# Mutating an antibody Fv against a Rhodobacterales DUF1127 protein

The antibody covered a mostly helical surface on a DUF1127 domain-containing protein from Rhodobacterales. Valines, leucines and alanines made up much of this patch, alongside several acidic residues and a short loop with exposed backbone.

Target sequence: MAYANDIRTVAPASTGSFGGVFKTVAERYARYRVYRETVAELSGLSDRDLSDLGLSRASIRAVAHTAAYGG

Starting Fv: VH: QVQLVQSGAEVKKPGSSVKVSCKASGGTFGDLSSHWVRQAPGQGLEWIGRIIYFDGTTNYNQKFKGRATITADKSTSTAYMELSSLRSEDTAVYYCARQLLPASLALDYWGQGTLVTVSS VL: QIQLTQSPSSLSASVGDRVTITCSASSSVSLLYWYQQKPGKAPKAWIYYGSKLASGVPSRFSGSGSGTDYTLTISSLQPEDFATYYCQQTGNGLVTFGGGTKVEIK

Here is the predicted structure of the unmutated complex.
Amino acid sequence: MAYANDIRTVAPASTGSFGGVFKTVAERYARYRVYRETVAELSGLSDRDLSDLGLSRASIRAVAHTAAYGG
Amino acid sequence: QVQLVQSGAEVKKPGSSVKVSCKASGGTFGDLSSHWVRQAPGQGLEWIGRIIYFDGTTNYNQKFKGRATITADKSTSTAYMELSSLRSEDTAVYYCARQLLPASLALDYWGQGTLVTVSS
Amino acid sequence: QIQLTQSPSSLSASVGDRVTITCSASSSVSLLYWYQQKPGKAPKAWIYYGSKLASGVPSRFSGSGSGTDYTLTISSLQPEDFATYYCQQTGNGLVTFGGGTKVEIK
């Protein structure tokens, strides 16, 4: 349960001063899991389904990266 | 879990504008999009539009003919919907809803609704 | 624009009844969802992709269909199932809701 709590409580700008604002191994791993799961979910959709969501197959990794690390 | 909290009820005169806010709290996992849906008293759900957080793309229901403007402020996790040139038939509860990743791709998270009353 | 027509618009049923609600699209859709809404509350996602139940949805609910015709079925209606059900699709970046089906106590 630690990764979920850490992710949910990450203070925005107050703690990070490096390329990642995520301090613990558990936090970094939880973010990576979001990235991988998002890539897997979107990659399984048809091109039509992606387009209907306003996405393209070319944008999958960028969208997944934003979901996991942007914010 | 993610909670969406909307701004309070508003009473407006015809011809004016309203701007409703929707702030997300409790969750930090990536938003795909923010949607706005309204429901007039005793009526069904009517989609107004959405904004896609990745690139800021917006799409609108043509019924609103450019009267609706949806924006987002990522730094405050807040989405906004402004509806201009209000008419009495715009009286409704306005909901925000968010689509999150990794997800079902449905509108899984809804705000509590904001009643907007347009009367002379 | 894809239009969704739900049928019936309302129905009255008794606890234990089998209930079927339909959603017909003006053209083929694949991203179709069902929502449950109780009075005074926001809608809740109920069935994904026409057939996959959302977390916490009782197994008496099922969804079927593809293309233009989708159904939501409740095999044995319970008191907590009295609500309005909406179908929803996403296509070409636009979202459409059906008109809703109100399920009431007989």

All structures and outcomes here were predicted by computation, and none was measured experimentally. Residues are numbered sequentially along each chain, without an antibody numbering scheme. Each trial was made on the best design so far, called the parent.

## Trial 1: heavy-chain F29Y and F54S, light-chain S30K

Heavy-chain F29Y and F54S with light-chain S30K gave a predicted loss. In the parent, heavy-chain Phe29 rested on target Val34 and Phe54 covered target Ser59, Ala62 and Val63, while light-chain Ser30 hydrogen-bonded to target Asp49. The mutant could not be placed reliably, so lost hydrophobic cover was only a possible explanation.

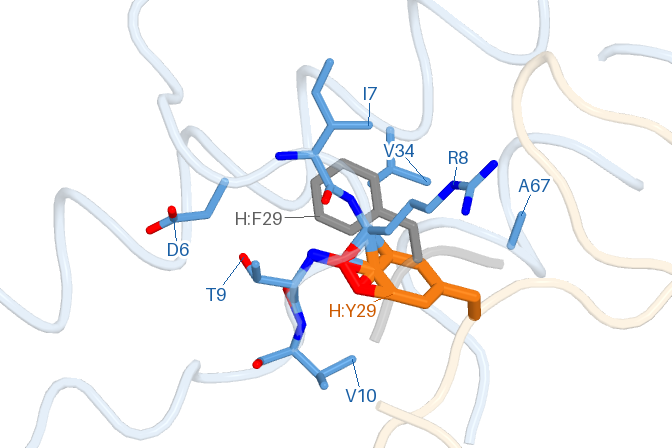
Heavy-chain F29Y, with the old side chain gray, the new one orange and target residues, including Val34 and Ala67, blue. Only one of the repeated predictions is pictured each time, with dashes for its possible hydrogen bonds; a bond that most other predictions lack is treated as absent in the text.

## Trial 2: heavy-chain D31A

Heavy-chain D31A strengthened the modelled interaction and was carried forward. The aspartate had no stable partner, and the alanine only grazed target Ala67. Elsewhere, heavy-chain Phe29 gained packing against target Ala68, as did heavy-chain Pro102 against target Thr38. Removing an unpaired charge beside a nonpolar surface may have let the loops settle closer.

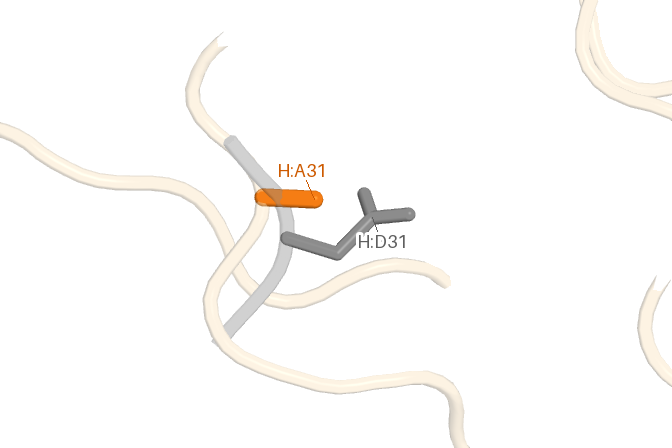
Heavy-chain D31A, with no target residue near enough to draw.

## Trial 3: heavy-chain L32Y and I52S, light-chain G93N

A large predicted loss followed heavy-chain L32Y and I52S with light-chain G93N. Heavy-chain Leu32 had brushed target Leu55 and Val63, Ile52 had lain against target Gly54, and light-chain Gly93 had shared a backbone hydrogen bond with target Asp52. All three thus sat around the target's short loop, but without a dependable mutant structure the cause stayed unclear.

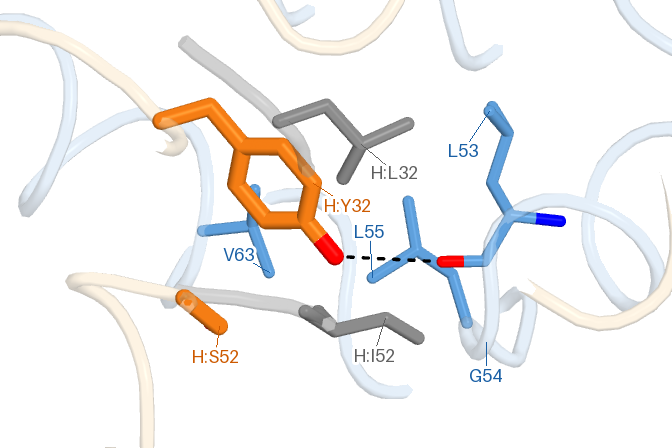
Heavy-chain L32Y and I52S beside target Leu53, Gly54, Leu55 and Val63.

## Trial 4: heavy-chain L101Y

The modelled interaction got weaker with heavy-chain L101Y. This CDR-H3 leucine had packed against target Thr38 and Ala67, and tyrosine reached Leu42 and Val63 as well. However, neighbouring heavy-chain Pro102 lost target Thr38, and Ala103 lost its backbone hydrogen bond to target Glu41, which bonded to light-chain Tyr49 instead. The larger, more polar ring probably fitted less comfortably despite touching more of the target.

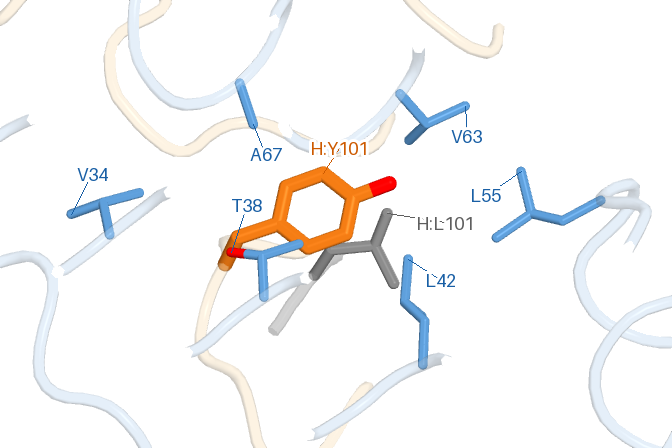
Heavy-chain L101Y among target Thr38, Leu42, Val63 and Ala67.

## Trial 5: heavy-chain L105F, light-chain Y49N, T90S and N92P

Combining heavy-chain L105F with light-chain Y49N, T90S and N92P left the prediction about level, and the parent stayed. Heavy-chain Phe105 extended the leucine's contact with target Leu53 to Leu42 and Leu45. Meanwhile, light-chain position 90 left target Leu53, and positions 92 and 93 lost their backbone hydrogen bonds to target Asp52. Proline has no backbone NH to donate, and the extra packing may have offset the missing bonds.

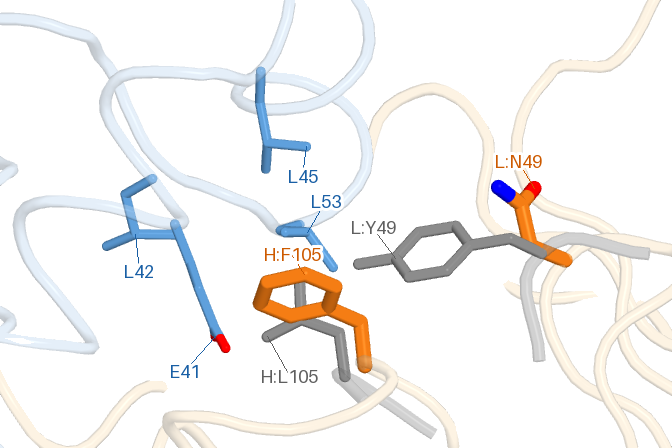
Heavy-chain L105F and light-chain Y49N with target Glu41, Leu42, Leu45 and Leu53.

## Trial 6: light-chain G93F

On its own, light-chain G93F produced a predicted loss. The backbone hydrogen bond to target Asp52 gave way to phenylalanine packing against that residue, and light-chain Thr90 lost target Leu53. A nonpolar ring beside an aspartate was plausibly a poor exchange for a polar bond.

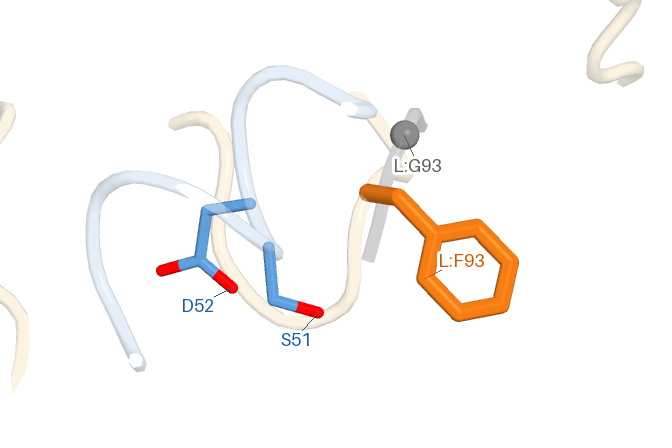
Light-chain G93F next to target Ser51 and Asp52.

## Trial 7: heavy-chain F54Y and P102E, light-chain S30R and G91E

Heavy-chain F54Y and P102E plus light-chain S30R and G91E weakened the modelled interaction. Heavy-chain Glu102 lost the proline's packing against target Glu37 and Thr38, perhaps repelled by the acidic helix, while Tyr54 stayed on target Val63. Light-chain Arg30 gave up a hydrogen bond to target Asp49 and lay against the similarly charged target Arg48. Light-chain Glu91 formed a salt bridge with that arginine but also approached target Asp52, illustrating how hard it is to place charge on a mixed surface.

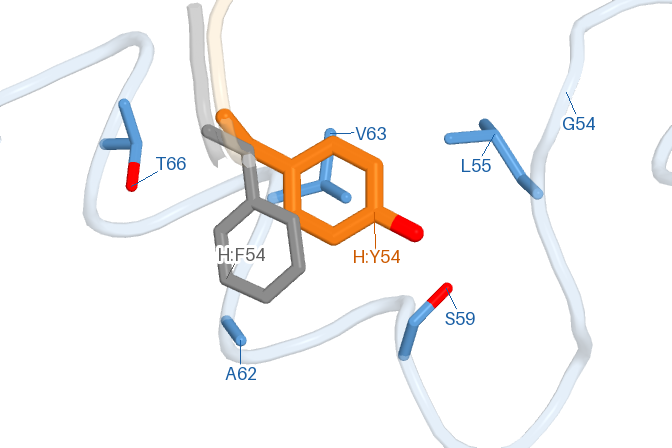
Heavy-chain F54Y with target Ser59, Ala62, Val63 and Thr66.

## Trial 8: heavy-chain G56D

Heavy-chain G56D made no appreciable predicted difference and was not kept. Neither residue at this CDR-H2 position engaged the target consistently. The backbone bond from heavy-chain Ala103 to target Glu41 disappeared, suggesting that it mattered little by itself.

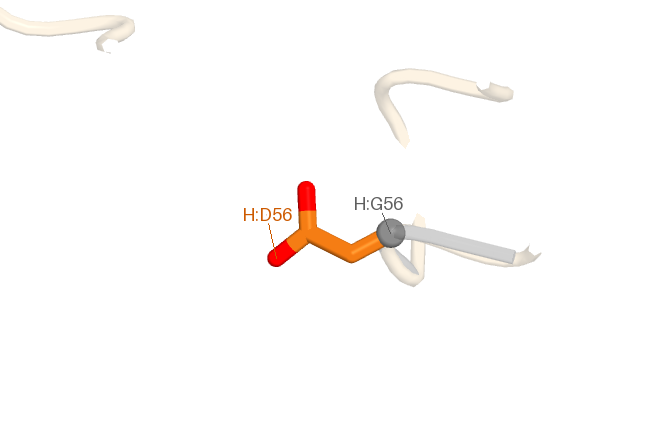
Heavy-chain G56D, with no target residue within drawing range.

## Trial 9: heavy-chain L100E and A103E, light-chain G93R

Heavy-chain L100E and A103E with light-chain G93R brought a predicted gain, and all three entered the parent. Light-chain Arg93 kept the backbone bond to target Asp52, added a hydrogen bond to the backbone of Ser51 and lay along Asp52 and Gly54. Its long, polar-tipped side chain seemed well suited to exposed backbone near an acid.

Heavy-chain Glu100 made no lasting contact, and Glu103 kept the backbone bond to target Glu41 while sitting near the like charge of Glu37. Light-chain Tyr49 also gained a bond to target Glu41. The trial did not separate the three mutations' contributions.

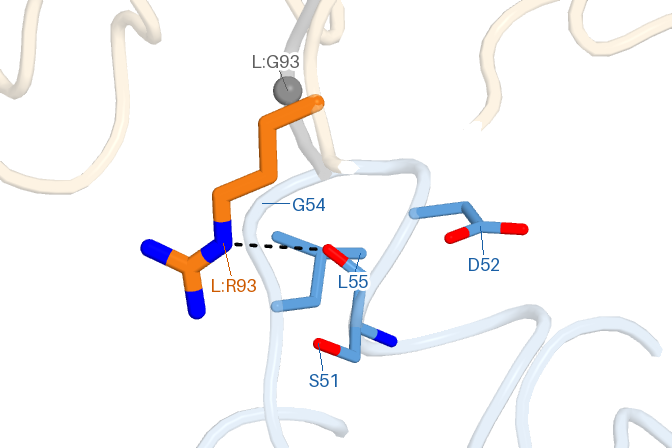
Light-chain G93R alongside target Ser51, Asp52, Gly54 and Leu55.

## Trial 10: heavy-chain F54L and P102Y, light-chain Y49S

The modelled interaction became much weaker with heavy-chain F54L and P102Y and light-chain Y49S. Heavy-chain Leu54 held target Ala62 and Val63 but no longer reached Ser59 or Thr66. Heavy-chain Tyr102 kept target Glu37 but exchanged Val34 and Thr38 for Glu41, and light-chain Ser49 lost the tyrosine's bond to that glutamate. Thinner coverage of both helices was a likely contributor.

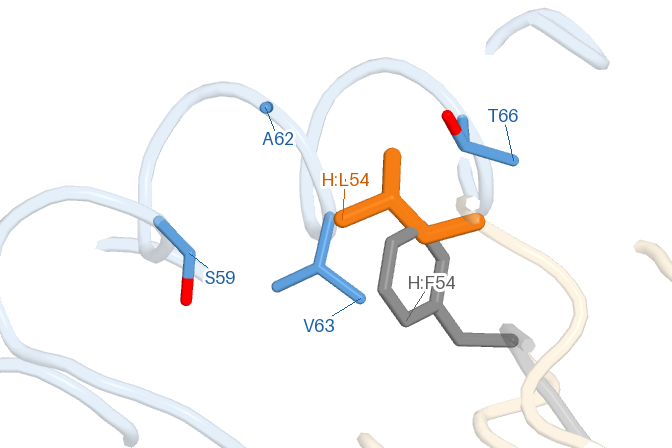
Heavy-chain F54L facing target Ser59, Ala62, Val63 and Thr66.

## Trial 11: heavy-chain P102G and E103K, light-chain A54Q

Heavy-chain P102G and E103K with light-chain A54Q caused a large predicted loss. Heavy-chain Gly102 made a backbone bond to target Glu41 but gave up the proline's packing on Val34, Glu37 and Thr38, and heavy-chain Leu105 lost target Leu53. Heavy-chain Lys103 kept its backbone bond without finding a salt bridge, and light-chain position 54 remained out of contact. A looser, less well packed CDR-H3 could explain the result.

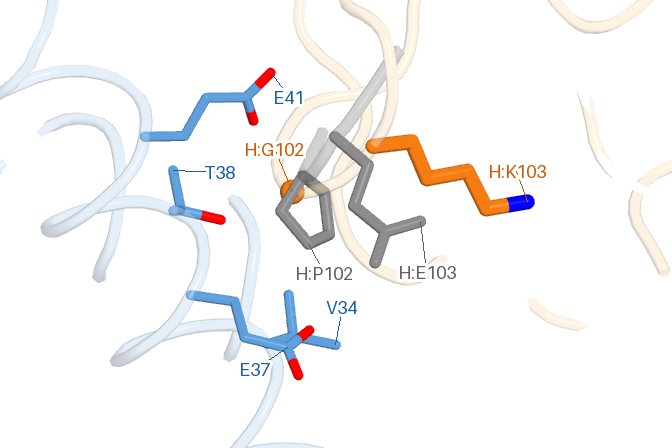
Heavy-chain P102G and E103K with target Val34, Glu37, Thr38 and Glu41.

## Trial 12: heavy-chain P102G, L105G and A106G, light-chain L32F

A predicted loss came from heavy-chain P102G, L105G and A106G with light-chain L32F. Heavy-chain Gly102 merely skimmed target Glu41, and Gly105 lost the leucine's contacts with target Glu41 and Leu53. The other two positions had no firm contact before or after. The glycines removed packing surface and probably made the loop harder to hold in shape.

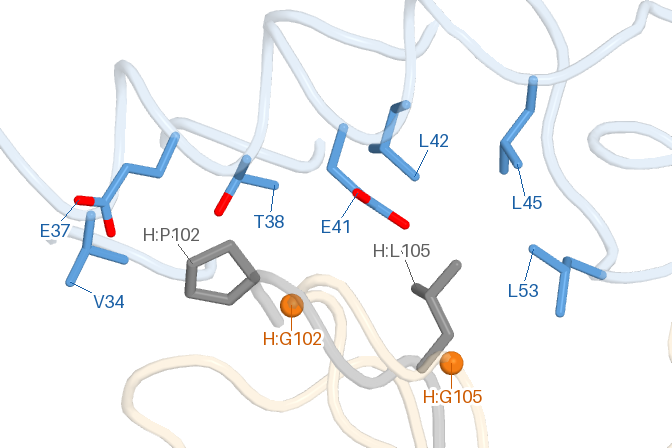
Heavy-chain P102G and L105G near target Val34, Glu37, Thr38, Glu41 and Leu53.

## Trial 13: heavy-chain G30N, light-chain S30G and R93L

Heavy-chain G30N with light-chain S30G and R93L sharply weakened the modelled interaction. Each position traded hydrogen bonding for glancing contact: heavy-chain 30 with target Ala67, light-chain 30 with target Asp49, and light-chain 93 with target Ser51 and Asp52. Heavy-chain Phe29 also came off target Arg31, Val34 and Ala68, so both ends of the interface appeared to loosen.

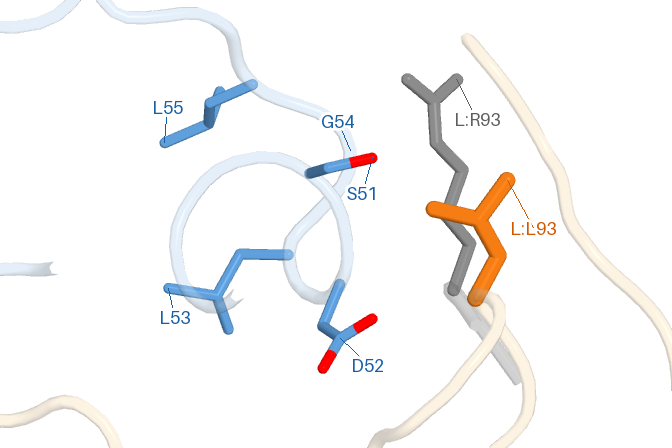
Light-chain R93L beside target Ser51 through Leu55.

## Trial 14: heavy-chain R50N and F54N, light-chain S28W

For heavy-chain R50N and F54N with light-chain S28W, the predicted loss was large. Heavy-chain Asn50 lost the arginine's bond to the backbone of target Leu53, and light-chain Trp28 lost the backbone bond to target Arg48. Heavy-chain Asn54 left the helix around target Val63 for Gly54 and Leu55. Its new hydrogen bond to the Gly54 backbone apparently could not repay the combined losses.

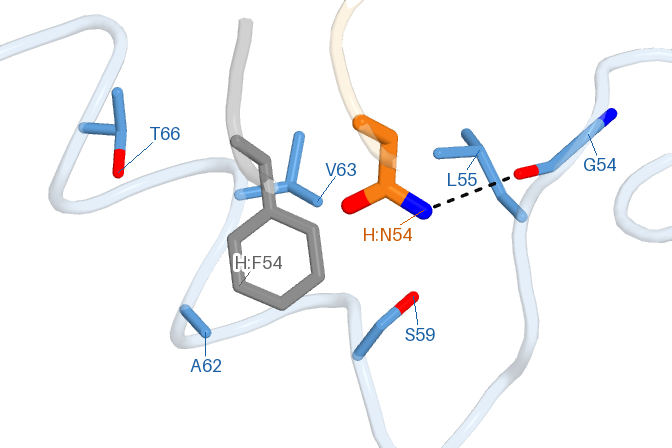
Heavy-chain F54N with target Gly54, Leu55, Ala62 and Val63.

## Trial 15: heavy-chain P102L, S104G and D108A, light-chain L32F

The modelled interaction got stronger with heavy-chain P102L, S104G and D108A and light-chain L32F, and this design became the parent. Heavy-chain Leu102 packed against target Val34 and Glu37, though no longer Thr38. Heavy-chain Gly104 grazed target Glu41 as serine had, and the other two positions stayed out of steady contact.

Elsewhere, heavy-chain Leu101 gained target Leu42 and Val63, light-chain Thr90 regained target Leu53, and heavy-chain Glu103 no longer sat close to target Glu37. This suggested a better-seated CDR-H3, although no single mutation could take the credit.

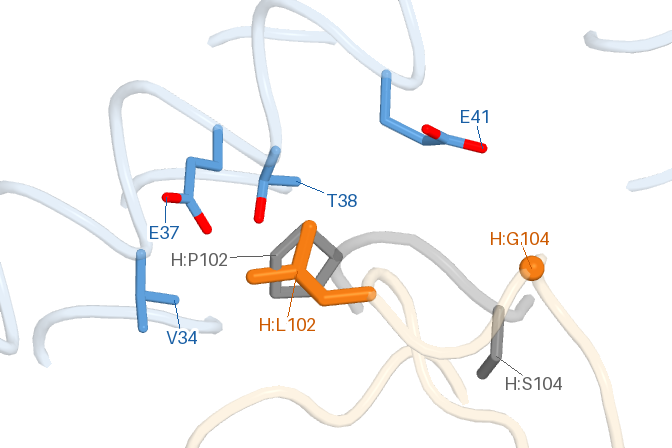
Heavy-chain P102L and S104G against target Val34, Glu37, Thr38 and Glu41.

## Trial 16: heavy-chain A31D and L102P, light-chain R93G

Three reversions, heavy-chain A31D and L102P and light-chain R93G, led to a large predicted loss. Heavy-chain Asp31 still brushed target Ala67, but nearby Phe29 lost target Arg31, Val34 and Ala68. Heavy-chain Pro102 held only target Glu37, and light-chain Gly93 kept its backbone bond while losing packing on target Gly54. The three replaced residues evidently mattered as a group.

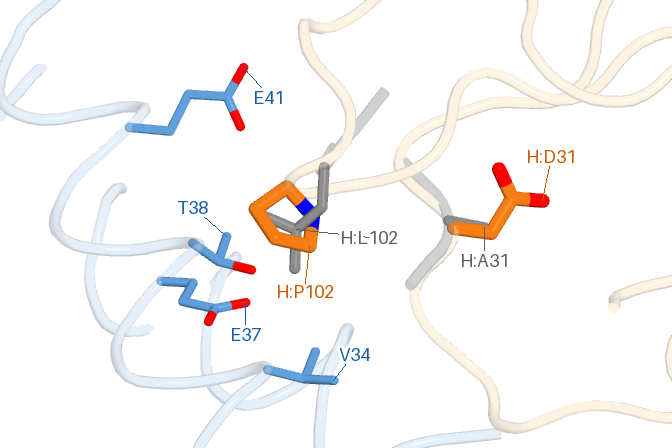
Heavy-chain L102P and A31D with target Val34, Glu37, Thr38 and Glu41.

## Trial 17: heavy-chain G30L and L32F, light-chain S28V and Y49T

Heavy-chain G30L and L32F with light-chain S28V and Y49T made the modelled interaction weaker. Heavy-chain Leu30 replaced a backbone bond to target Ala67 with packing, and light-chain Thr49 lost the bond to target Glu41. Light-chain Val28 kept its backbone bond to target Arg48, while heavy-chain Phe32 spread from target Leu55 onto Leu53 and Val63. The added nonpolar contact seemingly did not make up for the lost hydrogen bonds.

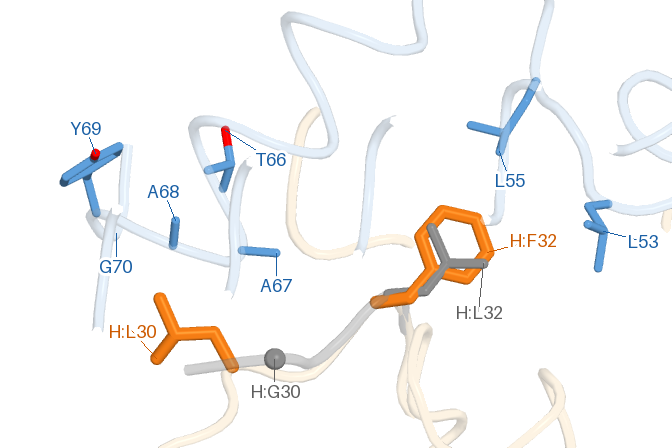
Heavy-chain L32F and G30L near target Leu53, Leu55, Ala67 and Ala68.

## The resulting design

The best design came from trial 15 and represented a large predicted gain over the start. It carried heavy-chain D31A, L100E, P102L, A103E, S104G and D108A, with light-chain L32F and G93R.

Final Fv: VH: QVQLVQSGAEVKKPGSSVKVSCKASGGTFGALSSHWVRQAPGQGLEWIGRIIYFDGTTNYNQKFKGRATITADKSTSTAYMELSSLRSEDTAVYYCARQELLEGLALAYWGQGTLVTVSS VL: QIQLTQSPSSLSASVGDRVTITCSASSSVSLFYWYQQKPGKAPKAWIYYGSKLASGVPSRFSGSGSGTDYTLTISSLQPEDFATYYCQQTGNRLVTFGGGTKVEIK

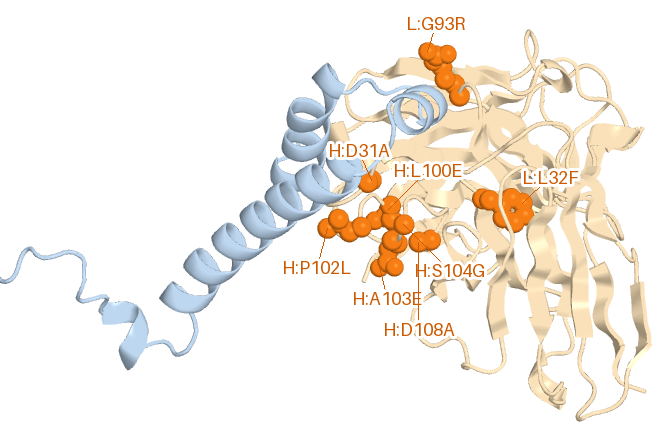
The whole final complex, with the target pale blue, the binder pale orange and side chains that differ from the start as orange spheres.

## What the target wanted from a binder

On the helices, the predictions favored hydrophobic heavy-chain residues: Phe29 on target Arg31, Val34 and Ala68, Phe54 on target Ala62, Val63 and Thr66, and leucines at 101, 102 and 105 across target Val34, Thr38, Leu42 and Leu53. Single mutations supported alanine over aspartate at heavy-chain 31 and leucine over tyrosine at 101. Most other preferences were inferred from grouped mutations.

Around that core, the favored design used hydrogen bonds. Heavy-chain Gly30 and Arg50 bonded to the backbones of target Ala67 and Leu53, and the hydroxyl-bearing light-chain Ser30 and Tyr49 met target Asp49 and Glu41. Light-chain Asn92 and Arg93 held target Asp52 through their backbones, with the arginine also covering target Gly54.

The predictions disfavored phenylalanine at light-chain 93, along with combinations that replaced heavy-chain Phe54 or Gly30, put glycine, glutamate or tyrosine at heavy-chain 102, or crowded new charges around target Arg48 and Asp52. Extra contact alone was an unreliable guide, and the favored designs added packing while keeping most of the surrounding hydrogen bonds.